Biochemist: The target is a DUF3791 domain-containing protein from Adlercreutzia: MKYARIIDAMARLGQMTPEEAMDVFYNAPLMPLIQEGVADLHCRSDEYLAKEILRDAGLPACDSPGPSSQSVER

The starting design is an 86-residue minibinder: SSKIDKYKKIMEILLKDLAEEIKNLPEVGEVEEIKKNVKEMSNNELLEASNKISEILEIYKDELGALATILMALIRMIIKEVKAQQ

Where do they meet?

Structural biologist: Binder helices 1 and 4 cover a mostly helical site. I10, I13, L14, L67, I70 and L74 lie against a patch that includes target Y3, A4, I7, M22 and Y26. Binder D17 hydrogen-bonds to the target's N-terminal backbone, while K6 and R76 form salt bridges with target D23 and E19, respectively. All structures and outcomes here are computed, not measured.

Biochemist: Does the first step, I70F/A73Y, make the binder less sticky?

Structural biologist: Yes, it is predicted to be less sticky, so the start remains the running best. Binder I70 nestles among target A4, I7, D8, P18 and M22, and A73 meets target E19. The variant has no reliable pose; two aromatic rings may crowd this face.

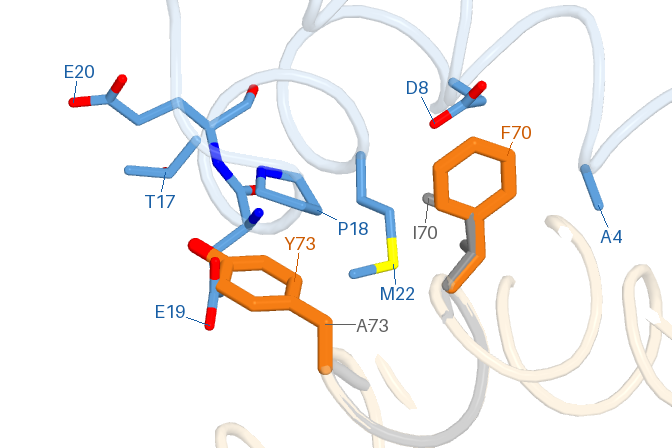
I70F/A73Y overlaid on the earlier pose near target A4, E19 and M22, with old side chains gray, new ones orange and target residues blue. Dashes in these pictures mark polar contacts in a single prediction; only those that persist from model to model count as bonds in the text.

Biochemist: Does L64F/I70K bind more tightly or more loosely than the running best?

Structural biologist: Far more loosely, by prediction. Binder L64, on helix 3, only grazes target M1, whereas I70 has largely nonpolar surroundings. Burying lysine's charge there could be costly, though no dependable complex emerges to show it.

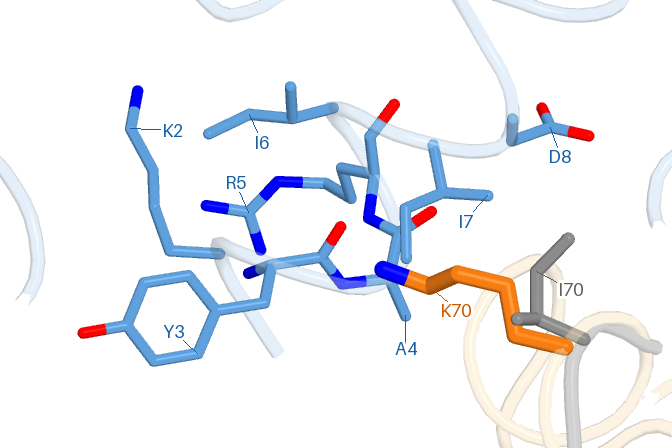
I70K overlaid near target A4, I7 and D8.

Biochemist: Is binding impaired by I10P/L74Y?

Structural biologist: Yes, predicted binding is impaired. Both original residues touch target M22, and I10 also meets target Y26. The variant's placement is uncertain, but proline may disrupt helix 1, and tyrosine may be too bulky.

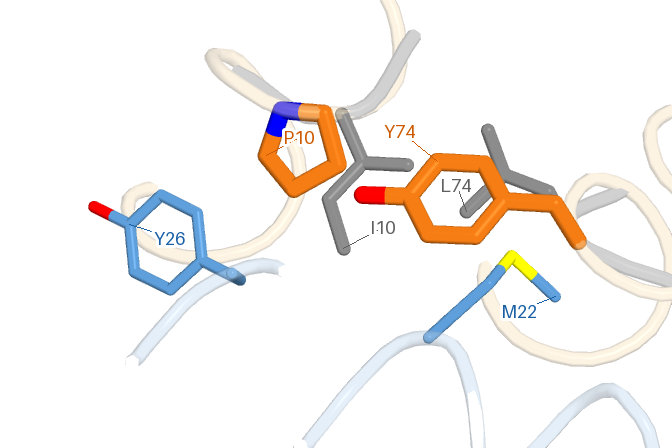
I10P/L74Y overlaid near target M22 and Y26.

Biochemist: After L67H/I70D, does binding go down?

Structural biologist: Yes, computed binding drops sharply. Binder L67 covers target M1 and A4, a helical turn from I70. No convincing pose remains, perhaps because two polar groups now face a greasy surface, with aspartate near the target's acidic D8.

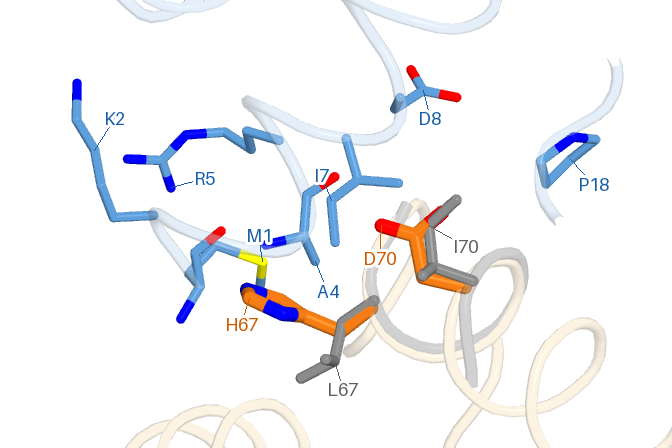
L67H/I70D overlaid near target M1, A4 and D8.

Biochemist: How would D17M/A66G change the interaction?

Structural biologist: It would be expected to weaken it greatly. Binder D17 hydrogen-bonds to the backbone of target M1, Y3 and A4, a role methionine fills poorly. Binder A66 rests on target D8, and glycine could loosen helix 4. With no settled pose, either might be responsible.

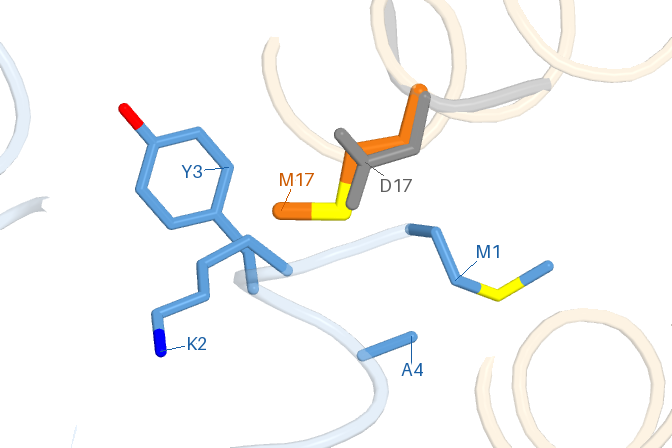
D17M overlaid near target M1, Y3 and A4.

Biochemist: With D17A/I70V, does the binder become less sticky?

Structural biologist: Yes, less sticky in the prediction. Alanine lacks the hydrogen-bonding carboxylate, and valine offers one carbon fewer to the patch around target I7 and M22. The new contacts are too uncertain to describe.

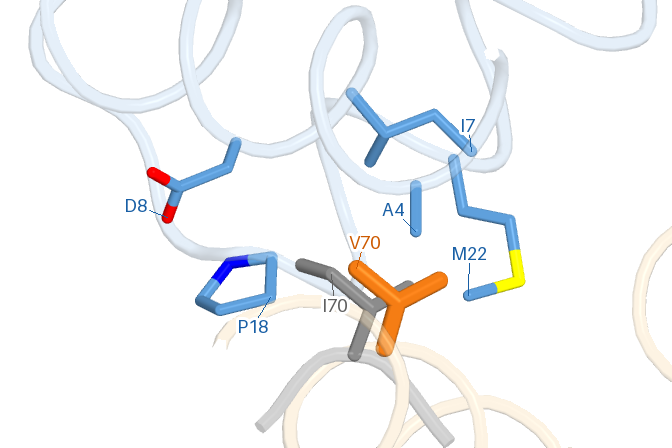
I70V beside target A4, I7 and M22.

Biochemist: Does I10L/I13L bind more tightly or more loosely?

Structural biologist: Far more tightly, as modelled, and it becomes the running best. Binder L10 keeps target Y26 but leaves M22, while L13 keeps target Y3 and adds Q35. Binder L14 now reaches target Y3, and D17 gains a backbone hydrogen bond to target K2, although I70 loses target D8. Leucine's different branching and greater helix preference may seat helix 1 better; neither mutation can be credited alone.

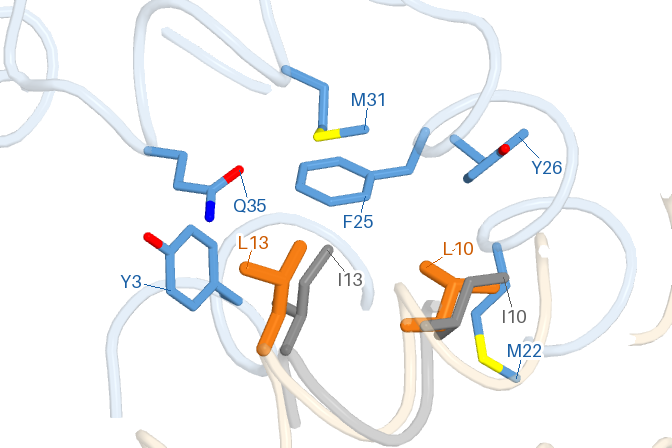
I10L/I13L beside target Y3, M22, Y26 and Q35.

Biochemist: On that background, does D17W/A73W impair binding?

Structural biologist: Yes, severely, by prediction. Tryptophan cannot reproduce D17's bonds to the backbone of target K2, Y3 and A4, and a second large ring may crowd target E19. The variant cannot be placed reliably.

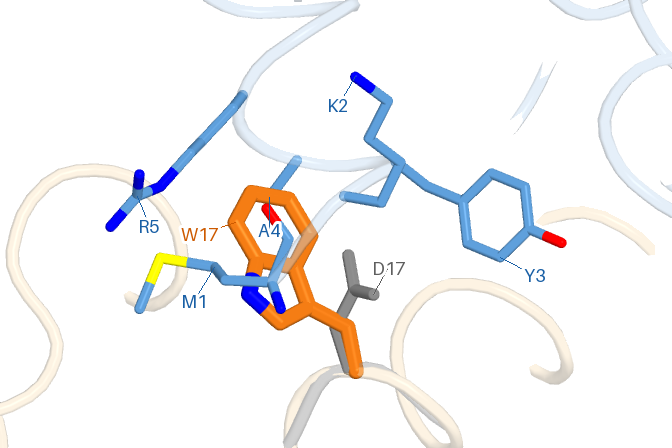
D17W overlaid near target K2, Y3 and A4.

Biochemist: Does binding fall after D17L/A73N?

Structural biologist: Yes, predicted binding falls steeply, leaving no clear pose. Leucine resembles aspartate in shape, which suggests that position 17 needs polar chemistry, though asparagine facing target E19 may also contribute.

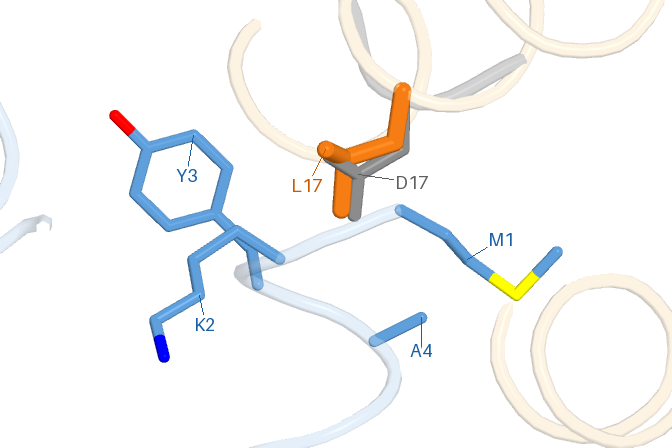
D17L overlaid near target M1 through A4.

Biochemist: What would K9M/D17V do to the interaction?

Structural biologist: The prediction is a much weaker one. Binder K9 lies on target Y26 and hydrogen-bonds to Q35, so both mutations remove hydrogen-bonding groups. That may explain why no trustworthy arrangement appears.

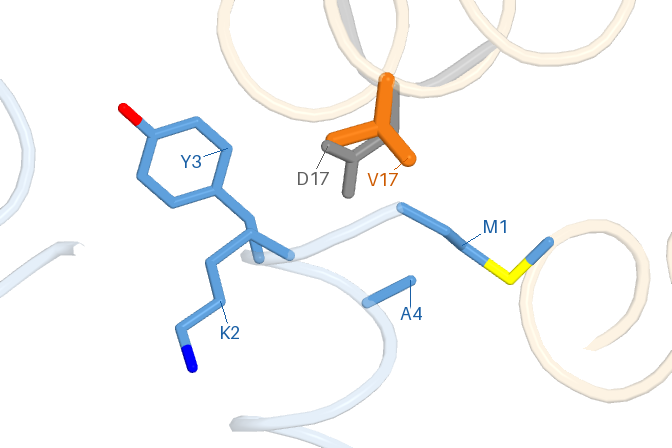
D17V overlaid near target M1 through A4.

Biochemist: Is the K9W/L67W variant less sticky?

Structural biologist: Yes, it is modelled as less sticky. Binder W9 spreads over target F25, Y26 and M31 but lacks the Q35 bond, and W67 trades target M1 for K2 while keeping A4. Despite some gains elsewhere, binder L10 loses target Y26, and D17 loses its bond to target K2. The large rings may displace their neighbours.

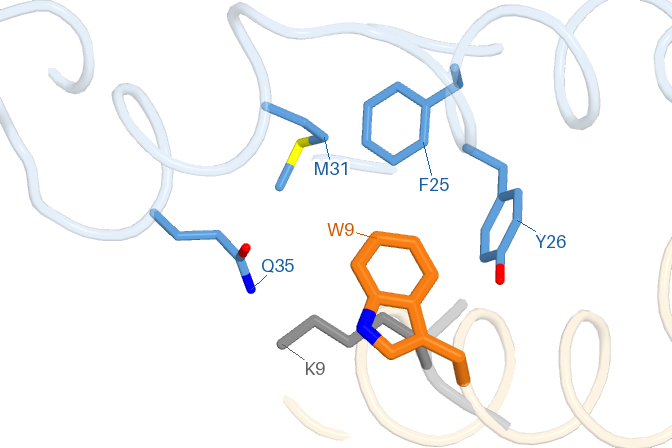
K9W beside target F25, Y26, M31 and Q35.

Biochemist: Does K6Y/E21Y hold the target more tightly or more loosely?

Structural biologist: Far more loosely, in the calculation. Binder Y6 still touches target Y26, but a backbone hydrogen bond replaces the salt bridge to target D23. Y21 meets target M1, as E21 does. Binder L14 and D17 also lose target Y3 and K2, respectively. The missing charge pair is one plausible cause.

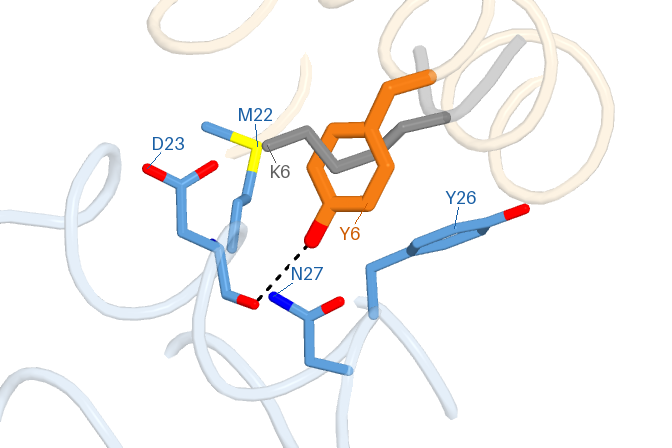
K6Y beside target D23 and Y26.

Biochemist: Is binding impaired by I70L/L74F?

Structural biologist: Yes, computed binding is badly impaired. In the running best, I70 touches target I7, P18 and M22, and L74 shares that methionine. Both replacements are hydrophobic, yet no credible pose results, so shape probably matters here too.

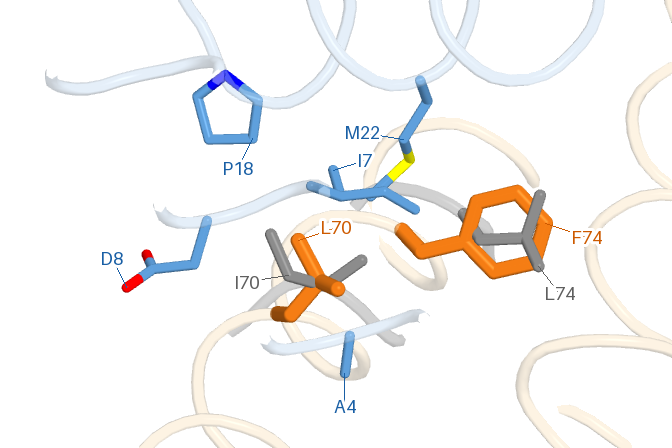
I70L/L74F overlaid near target I7, P18 and M22.

Biochemist: After L67I/M77Q, does binding go down?

Structural biologist: No, predicted binding goes up, and both mutations join the running best. Binder I67 keeps target A4 and exchanges M1 for K2; Q77 keeps target E19 and releases M22. Binder E21 gains a salt bridge with target K2, although D17 loses its bond there, and A66 and I70 pick up target R5 and A4. Glutamine may suit its charged neighbour better than methionine, but the two mutations' effects cannot be separated.

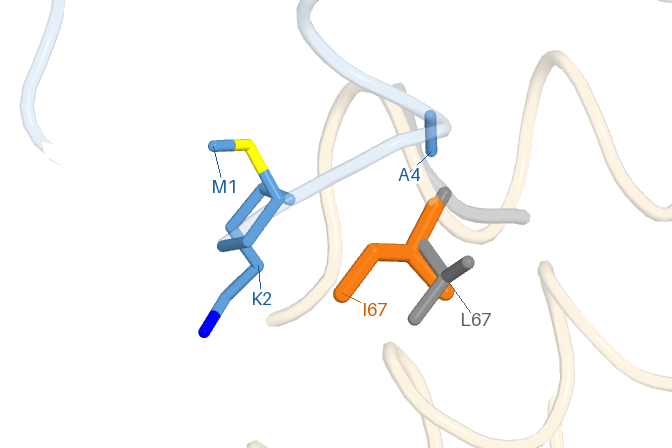
L67I beside target M1, K2 and A4.

Biochemist: How would I70H/L74Y alter the interaction?

Structural biologist: It is predicted to weaken it greatly. Both original side chains lie against target M22, with I70 also on target A4, I7 and D8. More polar rings probably fit poorly, though the variant's position is unresolved.

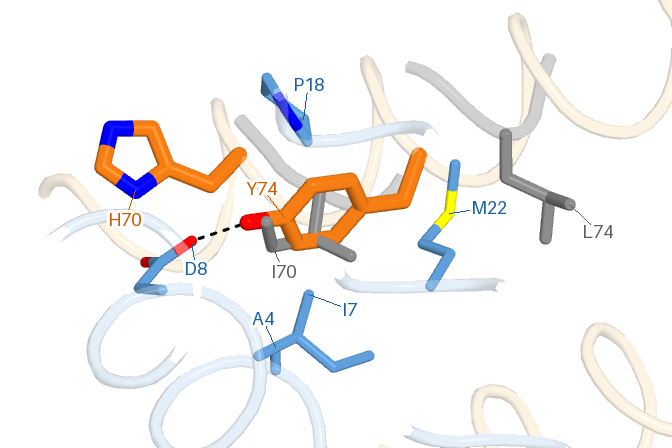
I70H/L74Y overlaid near target A4, I7 and M22.

Biochemist: With K3E/K9F, does the binder become less sticky?

Structural biologist: No, it is predicted to be stickier, and both mutations are kept. Binder F9 retains target Y26 and adds M31, plausibly extending the hydrophobic contact. Binder position 3 has no persistent target contact before or after, but its charge reversal could act indirectly.

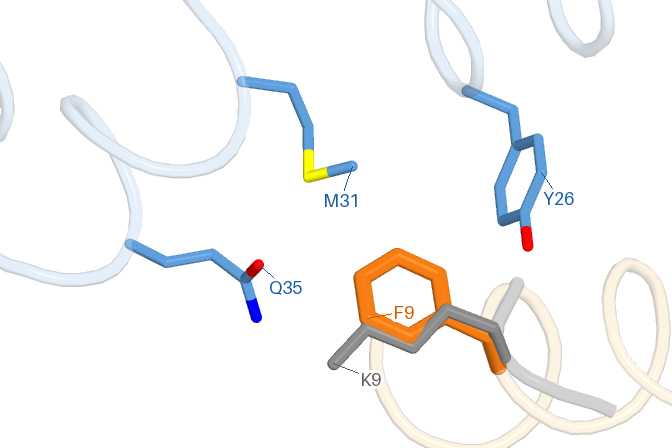
K9F beside target Y26, M31 and Q35.

Biochemist: Which design is best overall?

Structural biologist: The one carrying K3E/K9F/I10L/I13L/L67I/M77Q, which ranks far above the start and has a confidently predicted interface: SSEIDKYKFLMELLLKDLAEEIKNLPEVGEVEEIKKNVKEMSNNELLEASNKISEILEIYKDELGAIATILMALIRQIIKEVKAQQ

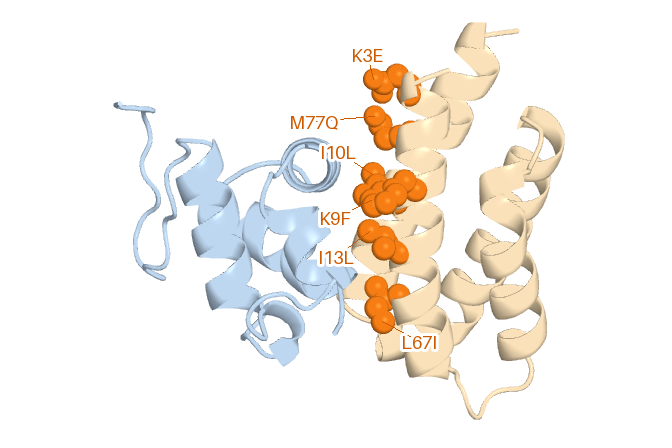
The whole final complex, with the target pale blue, the binder pale orange and side chains that differ from the start as orange spheres.

Biochemist: What does this target want from a binder?

Structural biologist: On binder helix 1, the predictions favor aspartate at 17, probably capping the target helix that begins at Y3, and lysine at 6 opposite target D23. They favor leucines at 10, 13 and 14 over target M22, Y3 and A4, and phenylalanine at 9 against target Y26 and M31.

On helix 4, they favor isoleucines at 67 and 70 and leucine at 74 across target A4, I7 and M22, small alanines at 66 and 73, and polar R76 and Q77 beside target E19.

They disfavor nonpolar replacements for D17, charges or rings at 70, rings at 74 and proline within helix 1; even conservative changes at 70 appear only in lower-ranked variants. Because the mutations come in pairs, each single-position preference remains an inference.